# Tuning a minibinder against an HsdR N-terminal domain protein

The target is a type I restriction enzyme HsdR N-terminal domain-containing protein from a Bacteroidia bacterium, and the sequence used here may be just one domain of it. The site combines a loop near the N terminus, the strands that follow it and part of a helix.

Target sequence: MVIDIYRSTYVPRLRREGSVVYIYDDFRGLWVVLQPEEGVRQCLLHYLVEECGYPKLRISVERKVTVNGQSQRADVVVYDRRGGVYLLVECKAPSVRITETALAQVVRYSVSVGAQHMAVSNGLEHYVFCRSGDVPRQLQSYPTAPG

Starting minibinder, 93 residues: QKIFAFRDNKTELRIEKTDGKYKLILAKVKPPDDTTEFYFFNDEDDDDDPDDPEVEEEVTFDIDSEEEVRRLLKKWVVFGGDFDAFLDYLRKR

Structure prediction before any mutation:
């Protein structure tokens, strides 16, 4: 199945102040400087909520997560009902090609965090994995909403 | 009828609806300069916009549905509101 995050009814909220353009981040409740990566993040998150049924309240953006007692910063974290990390997502601008080296780094990070799923997206390509023993399995879609 | 408009100092995007049809108008604009004086009178809230940009290039596309309009708006944002990148995408779709 082709993943199309642009299907949702979401329409970006934009604001210009002088030469700077802002996009409203519905997940943090604040205006942020618009960059292509942020556009991808907003479109993806609205897709997860609207099309995949993810609970908005369990999605955190730019959150610190603790890994072996050390604080790490995650781009997007989705929590399950028990507070565990259900999905990690790394968002990139569409101009960024997603290499196998970059995927390996995200997979290693996801293992350290204990995430059930991990994904990397540039808004055009989506690489989604679930943890399966020592070797992650690639999925054809974002996982079903956390229970 | 104008249903969406956004402009920065480089690019303008407008969406207009007429008779159930949609037009996407993409324009490359000249950045504002310090010669843009404020008006002697305040304009009314109507279609008289005194800060209309100087347009260097403008292209129009016909769009068949509101769903496709929403998809294209999101892609325009994801391409950073960049005239050349989005125009290239539109011509290849």
């Amino acid at each position: 199945m082709v993943i199309d995050i642009y299907r949702s009814t979401y329409v970006p909220r934009l604001r210009r102040e002088g030469s700077v353009v802002y996009i409203y981040d519905d997940f943090r409740g604040l205006w942020v400087v618009l960059q292509p990566e942020e556009g991808v993040r907003q479109c993806l998150l609205h897709y997860l909520v609207e099309e995949c049924g993810y609970p908005k309240l369990r999605i955190s953006v730019e959150r610190k997560v603790t890994v072996n007692g050390q604080s790490q910063r995650a781009d997007v974290v989705v929590y399950d009902r028990r507070g565990g990390v259900y999905l990690l997502v790394e968002c990139k601008a569409p101009s960024v090609r997603i290499t196998e080296t970059a995927l390996a780094q995200v997979v290693r990070y996801s293992v350290s965090v204990g995430a059930q799923h991990m994904a990397v997206s540039n808004g055009l390509e989506h690489y989604v994995f679930c943890r399966s023993g020592d070797v992650p399995r690639q999925l054809q879609s974002y996982p079903t909403a956390p229970g | 009828q104008k249903i969406f408009a956004f402009r920065d100092n480089k690019t303008e995007l407008r969406i207009e609806k007429t008779d159930g049809k949609y037009k996407l108008i993409l324009a490359k604009v000249k950045p504002p300069d310090d010669t843009t004086e404020f008006y002697f009178f305040n304009d009314e809230d109507d279609d008289d916009d005194p800060d209309d940009p100087e347009v260097e290039e403008e292209v129009t596309f016909d769009i068949d549905s509101e769903e496709e309009v929403r998809r294209l708006l999101k892609k325009w944002v994801v391409f950073g509101g960049d005239f050349d990148a989005f125009l290239d995408y539109l011509r290849k779709r």

The binder meets this site with two segments. Its first strand and the adjoining loop lie against target Leu14, Arg16, Ser19 and Val21. Its helix faces the target loop from Asp4 to Pro12, along with nearby residues such as Leu34, Gly39 and Cys43.

Every verdict on binding here comes from a computed assessment of a predicted structure, and nothing has been measured. Each candidate is built on the best design so far and compared with it, and only improvements carry forward.

## R70W/K75F

Q: What happens when two positive helix residues, Arg70 and Lys75, become aromatic?

A: R70W/K75F underperforms in silico. Binder Arg70 touches target Thr9 and Val11, whereas tryptophan reaches only Val11. Phe75 stays against target Tyr6, and the binder's Lys74 loses its hydrogen bond to target Ser8. The rigid rings may follow this loop less well than flexible chains do.

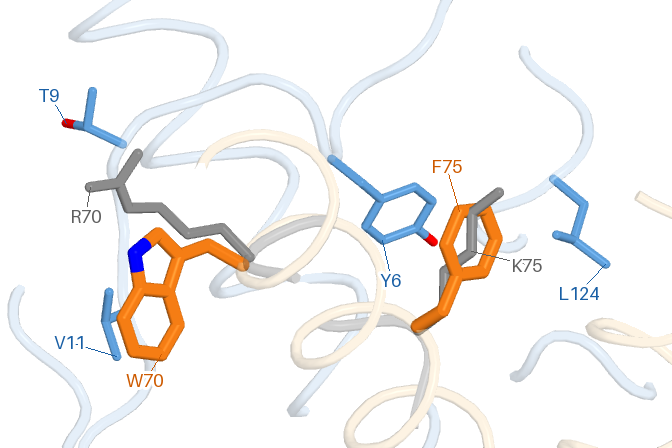
R70W/K75F near target Tyr6, Thr9 and Val11, with old side chains in gray, new ones in orange and target residues in blue. Here and below, any dashes link polar atoms that lie close in one sampled model; a bond that most other predictions lack is treated as absent in the text.

## F6D/K75F/V78F

Q: How does the binder respond to losing a ring from its strand and gaining two on its helix?

A: F6D/K75F/V78F is predicted to destabilize the complex severely. No reliable pose emerges, so the new contacts are unknown. Originally, binder Phe6 covers target Leu14 and Val21, a greasy surface ill suited to aspartate. Binder Val78 sits against target Gly39 and Val40, where a ring may be too large.

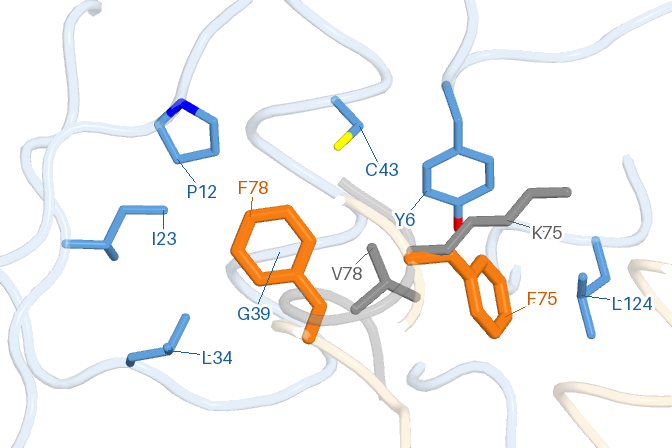
V78F and K75F with target residues including Tyr6, Leu34 and Gly39.

## F6W/V78I

Q: What if binder Phe6 and Val78 grow but stay hydrophobic?

A: In silico, F6W/V78I underperforms. Ile78 keeps valine's target partners, Tyr6, Gly39, Val40 and Pro94. Trp6 holds target Val21 but loses Leu14, as does binder Val77, and the backbone hydrogen bond from binder Arg7 to target Arg16 disappears. The bigger ring may unseat the strand.

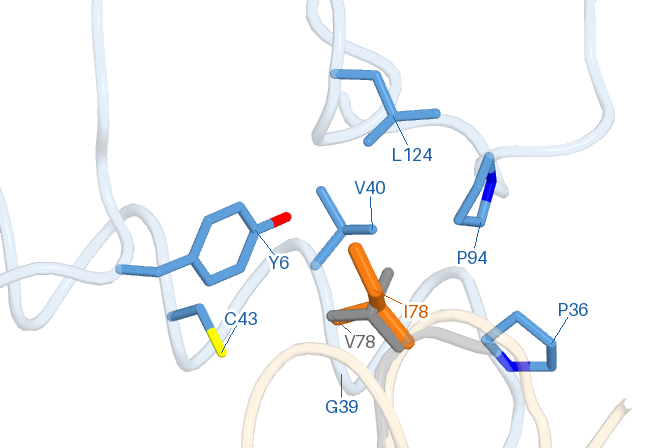
V78I among target Tyr6, Gly39, Val40 and Pro94.

## F6E/V77I

Q: How does glutamate in the strand fare alongside isoleucine in the helix?

A: F6E/V77I underperforms by a wide margin in silico. Ile77 retains valine's contacts with target Pro12, Leu14 and Leu34, but Glu6 finds no lasting partner. The pose shifts and the backbone bond to target Arg16 goes, plausibly because a charged group cannot replace a ring on hydrophobic target Leu14 and Val21.

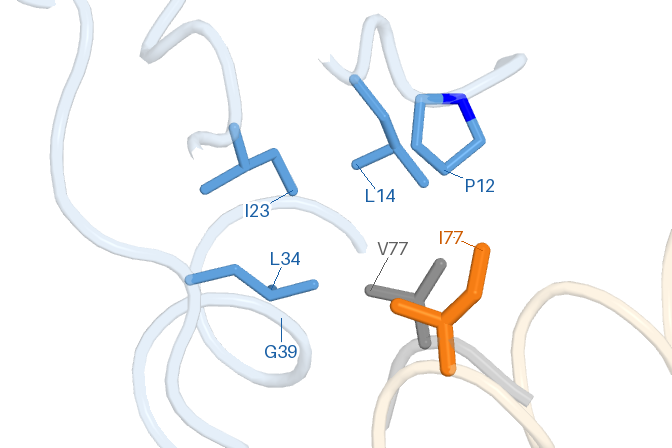
V77I beside target Pro12, Leu14 and Leu34.

## K74L/V78M

Q: What do leucine and methionine do in place of the helix's Lys74 and Val78?

A: K74L/V78M is predicted to destabilize the complex greatly. Lys74 donates hydrogen bonds to the backbone of target Tyr6, Ser8 and Tyr10, which a leucine side chain cannot do. The binder adopts a different pose, with Leu74 against target Pro12, Leu34 and Cys43, while Met78 trades target Pro94 for Cys43. This suggests that the lysine helps position the helix.

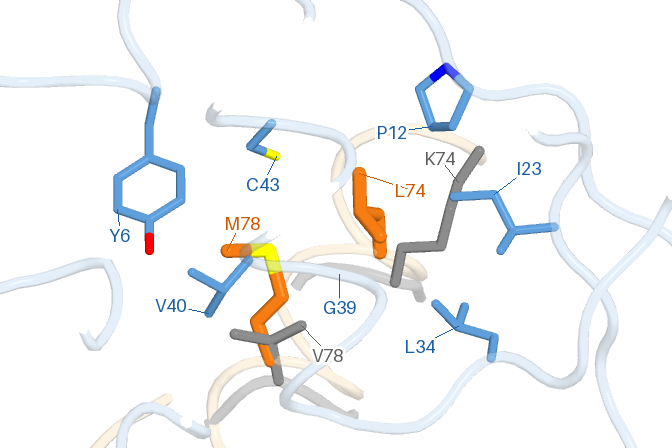
K74L/V78M near target Pro12, Leu34 and Cys43, with the old binder overlaid on the new pose.

## N9D/K75Q/V77L

Q: What comes of an acidic loop residue combined with glutamine and leucine in the helix?

A: N9D/K75Q/V77L underperforms heavily in silico. Asp9 gives up asparagine's contact with target Ser19, and Leu77 keeps target Pro12 and Leu14 but misses Leu34. Gln75 still meets target Tyr6. Leucine's shape may fit less well than valine's, though any of the three changes could contribute.

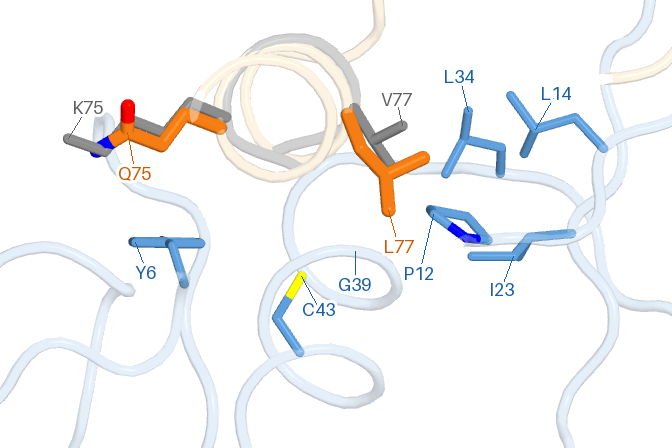
V77L and K75Q with target Tyr6, Pro12, Leu14 and Leu34.

## F6Y/R7Y

Q: How do two neighboring tyrosines work in the binder's first strand?

A: F6Y/R7Y is predicted to destabilize the complex. The new ring at position 6 keeps target Leu14 but loses Val21, and position 7 no longer bonds to target Arg16. That bond uses the backbone, so its loss hints at a displaced strand. Binder Phe40 gains a contact with target Leu14, apparently too little to compensate.

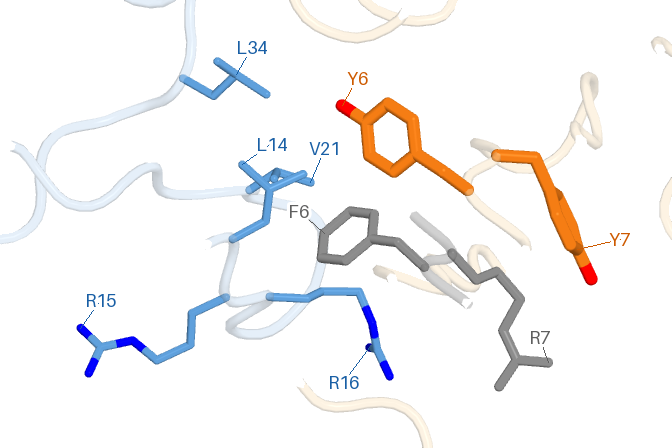
F6Y/R7Y beside target Leu14, Arg16 and Val21.

## R70K/K74A

Q: What if the helix carries a lysine at position 70 and an alanine at 74?

A: The prediction for R70K/K74A is a strongly destabilized complex. The binder cannot be placed with any certainty. Lys70 preserves arginine's charge, whereas Ala74 removes both the amine that bonds to the target loop and the chain lying along target Pro12 and Cys43, making it the likelier cause.

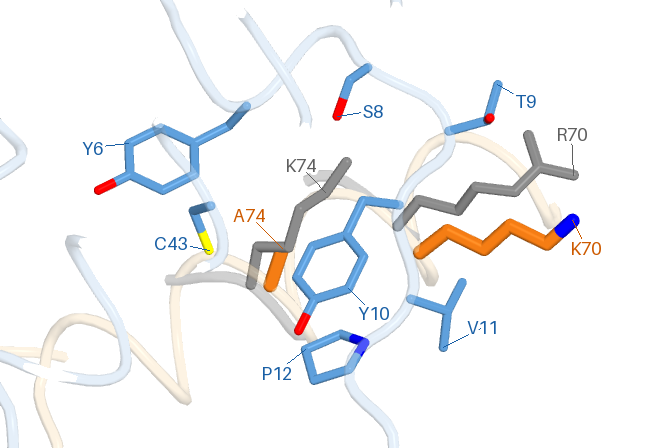
K74A and R70K with target Tyr6, Ser8, Tyr10 and Val11.

## T36D/L73I

Q: Does an aspartate in a binder loop, paired with isoleucine in the helix, make a difference?

A: T36D/L73I outperforms the starting design in silico and becomes the best design so far. Leu73 only grazes target Val11, while Ile73 rests against it, perhaps because isoleucine branches closer to the backbone. Position 36 has no persistent target contact before or after, so its share of the gain is unclear.

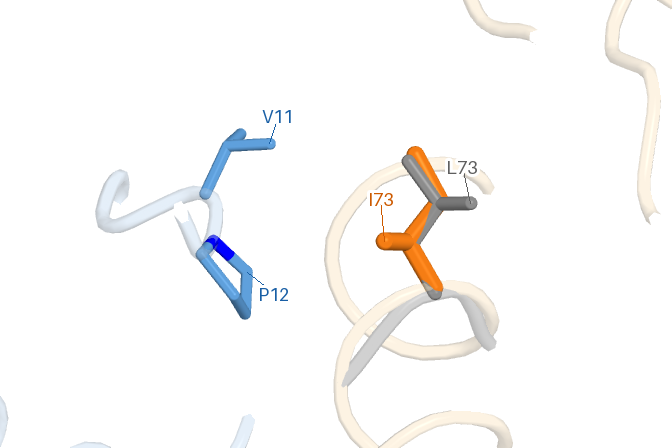
L73I next to target Val11 and Pro12.

## F38I/K75V

Q: What is the effect of branched hydrophobic residues at loop position 38 and helix position 75?

A: F38I/K75V is predicted to stabilize the complex, and both changes carry forward. Val75 lies against target Tyr6 as lysine did, and a compact, uncharged group may suit that ring better. Neither residue at 38 engages the target. Binder Arg7 now sits close to the like-charged target Arg16, yet the candidate still gains.

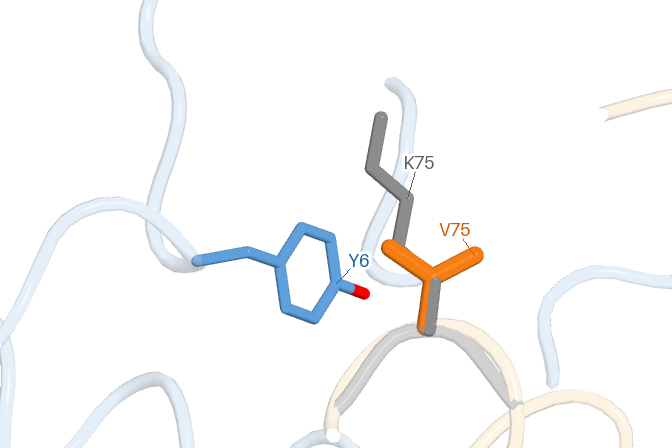
K75V beside target Tyr6.

## T35D/P53D

Q: What do two more aspartates in the binder's loops bring?

A: T35D/P53D roughly matches the best design so far in silico and is not kept. Neither position holds a contact with the target before or after, so the added charges probably have little to act on.

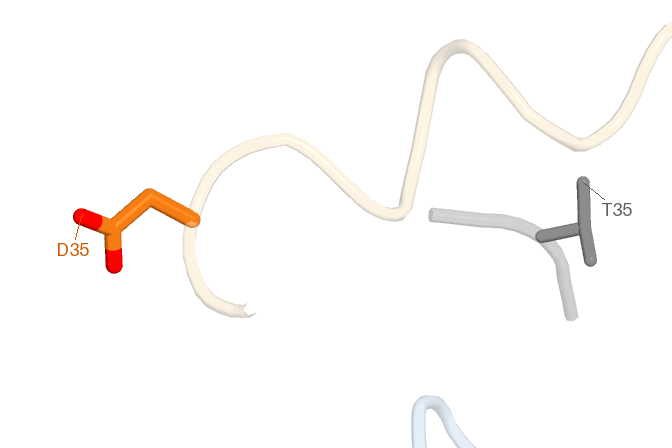
T35D with the old binder overlaid on the new pose and no target residue near enough to draw.

## N9P/R71L

Q: How does the design fare with proline for loop residue Asn9 and leucine for helix residue Arg71?

A: N9P/R71L underperforms in silico. Leu71 touches target Tyr6 and Arg7 but cannot reproduce arginine's salt bridge to target Asp4. Pro9 also loses the contact with target Ser19. Either loss could account for the decline.

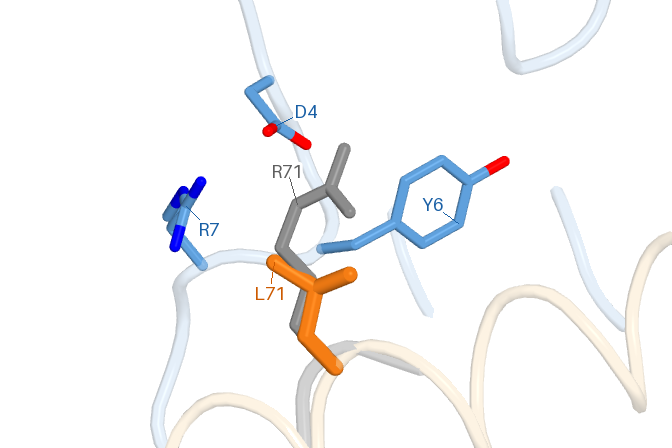
R71L with target Asp4, Tyr6 and Arg7.

## T35D/F40W

Q: What happens when binder Asp35 is paired with a larger ring at loop position 40?

A: T35D/F40W is predicted to destabilize the complex. Neither position engages the target directly, yet binder Phe6 loses target Arg15 and Arg16, and binder Val77 loses target Leu14. Since T35D also appears in a neutral candidate, suspicion falls on tryptophan's bulk disturbing its neighbors.

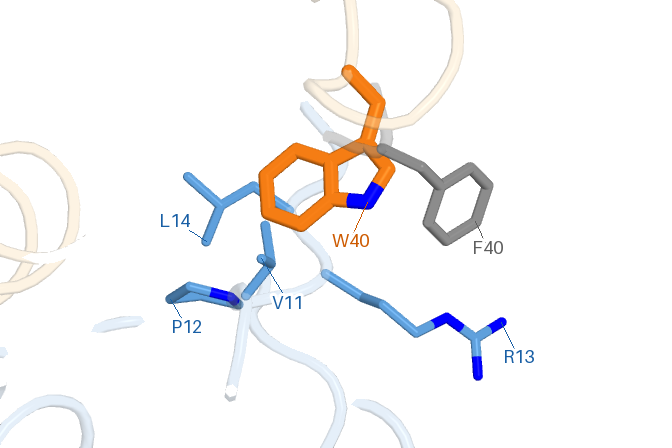
F40W near target Val11, Pro12, Arg13 and Leu14.

## F41M/K74S

Q: What follows from methionine at loop position 41 and a small polar residue at helix position 74?

A: In silico, F41M/K74S underperforms the best design so far. Ser74 touches only target Pro12, and all of lysine's hydrogen bonds to the target loop vanish. Serine can donate a hydrogen bond but is presumably too short to reach. Position 41 has no regular target partner either way.

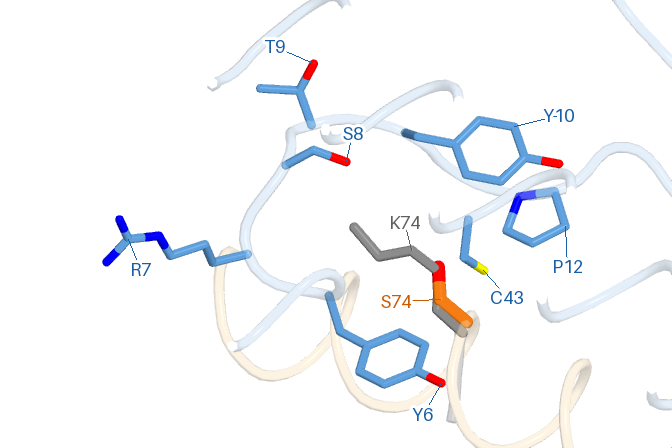
K74S with target Tyr6, Ser8, Tyr10 and Pro12.

## F41Y/V75Q

Q: What if binder Phe41 and Val75 both become more polar?

A: F41Y/V75Q is predicted to destabilize the complex sharply. Gln75 still meets target Tyr6 and Tyr41 stays unengaged, but the pose shifts. Binder Phe6 loses target Leu14, Arg15 and Arg16, while binder Ile38 picks up target Arg16 and Val21, and binder Phe40 reaches Leu14. Contacts at the changed positions do not explain this rearrangement.

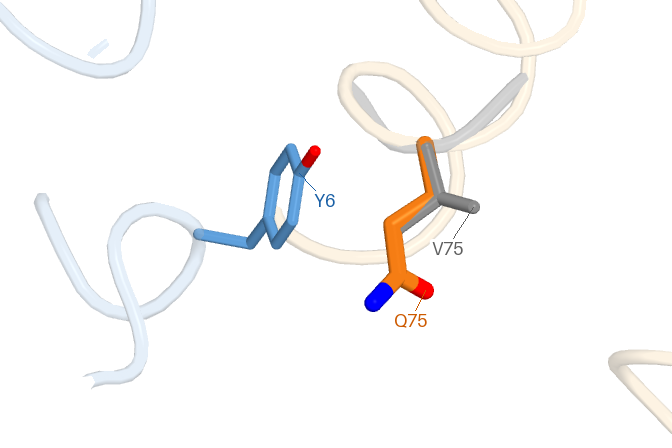
V75Q next to target Tyr6.

## F40N/R71K/G80N

Q: How do two loop asparagines combine with an arginine-to-lysine swap in the helix?

A: F40N/R71K/G80N outperforms in silico, making it the best design so far. Asn80 settles against target Pro36, which glycine hardly reaches, and Lys71 preserves both the salt bridge to target Asp4 and the contact with target Tyr6. Position 40 remains unengaged. Binder Lys74 loses a hydrogen bond to target Ser8 but keeps those to the loop backbone. The added contact at 80 may help, although no candidate isolates it.

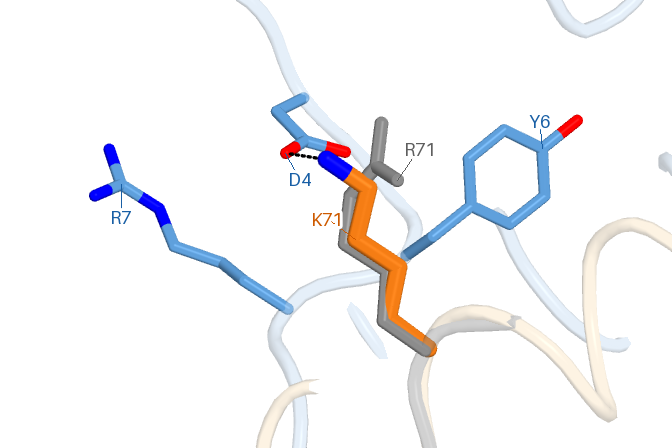
R71K with target Asp4, Tyr6 and Arg7.

## F4R/R70F/I73V

Q: What if strand position 4 and helix position 70 exchange residues while Ile73 shrinks to valine?

A: F4R/R70F/I73V underperforms badly in silico. Phe70 loses arginine's contacts with target Thr9 and Val11, and Val73 gives up isoleucine's light touch on target Val11 and Pro12. Position 4 has no stable target partner in either form, but nearby binder Phe6 loses target Leu14, Arg15 and Arg16. Both binding segments appear to loosen.

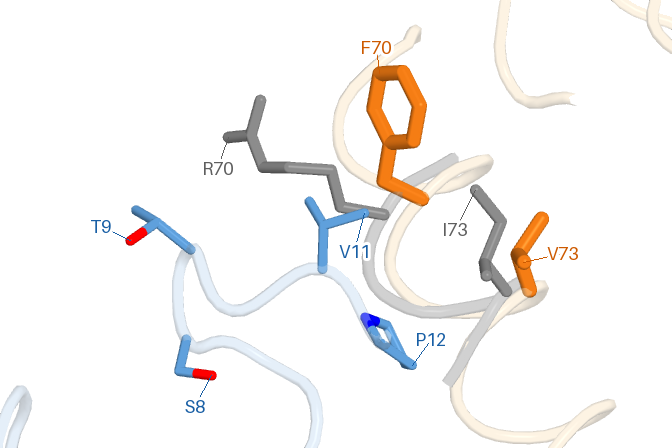
R70F and I73V near target Thr9, Val11 and Pro12.

## R7Q/K74F

Q: What results from replacing the charges of binder Arg7 and Lys74 with glutamine and phenylalanine?

A: R7Q/K74F is predicted to destabilize the complex by a large margin. Gln7 removes the like-charge pairing with target Arg16, but the backbone bond goes too. In a different pose, Phe74 lies among target Pro12, Ile23, Leu34, Gly39 and Cys43. Hydrophobic contact again seems a poor substitute for lysine's hydrogen bonds.

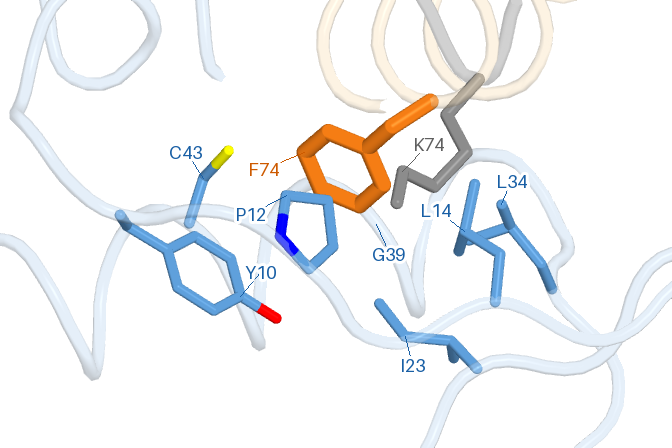
K74F among target Pro12, Ile23, Leu34 and Cys43, with the old binder overlaid on the new pose.

## K2E/N9G/V75L

Q: How do a charge reversal in the strand, a loop glycine and a helix leucine add up?

A: K2E/N9G/V75L leaves predicted stability about the same and is not carried forward. Leu75 meets target Tyr6 as valine does, and position 2 stays out of the interface. Gly9 loses asparagine's contact and hydrogen bond with target Ser19, while binder Lys74 regains its extra bond to target Ser8. These effects may be small or may cancel.

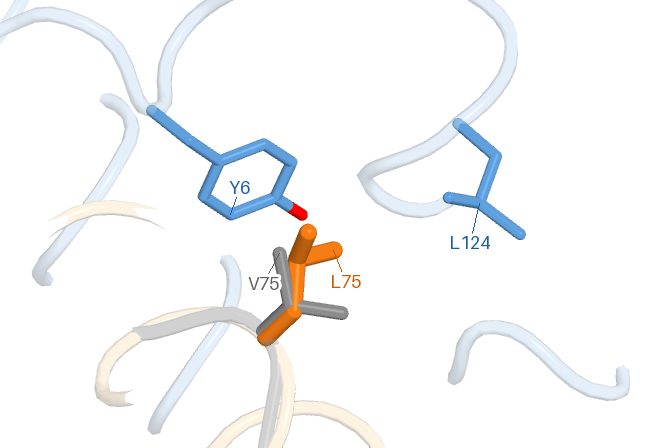
V75L with target Tyr6 and Leu124.

## T36D/F38I/F40N/R71K/L73I/K75V/G80N

The best design overall accumulates T36D/L73I, F38I/K75V and F40N/R71K/G80N. It far outperforms the starting design in silico, and its interface is predicted with confidence.

Final sequence: QKIFAFRDNKTELRIEKTDGKYKLILAKVKPPDDTDEIYNFNDEDDDDDPDDPEVEEEVTFDIDSEEEVRKLIKVWVVFNGDFDAFLDYLRKR

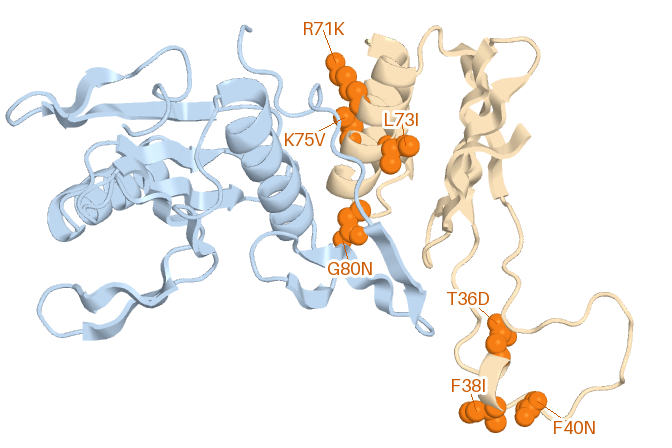
The whole final complex, with the target in pale blue, the binder in pale orange and side chains that differ from the start as orange spheres.

## What this target wants from a binder

Because the changes come in groups, the preferences of single positions are inferences. Most clearly, the predictions favor lysine at binder position 74, long enough to lie along target Pro12 and offer its amine to the backbone of target Tyr6, Ser8 and Tyr10. Every candidate that replaces it underperforms.

Around that lysine, they favor aliphatic binder residues: Ile73 near target Val11, valine or perhaps leucine at 75 against target Tyr6, Val77 on target Leu14 and Leu34, and Val78 against target Gly39 and Val40. At the edges, the favored design has Arg70 along target Thr9 and Val11, a positive residue at 71 for target Asp4, Phe79 against target Pro94 and Leu124, and Asn80 beside target Pro36.

On the binder's strand, the predictions prefer Phe6 spanning target Leu14 and Val21, with Arg7 keeping its backbone bond to target Arg16. Binder Asn9 seems more negotiable. They disfavor candidates with an acid or a larger ring at binder position 6, glutamine at 75, larger residues at 77 or 78, or aromatics at 70, 74 or 75.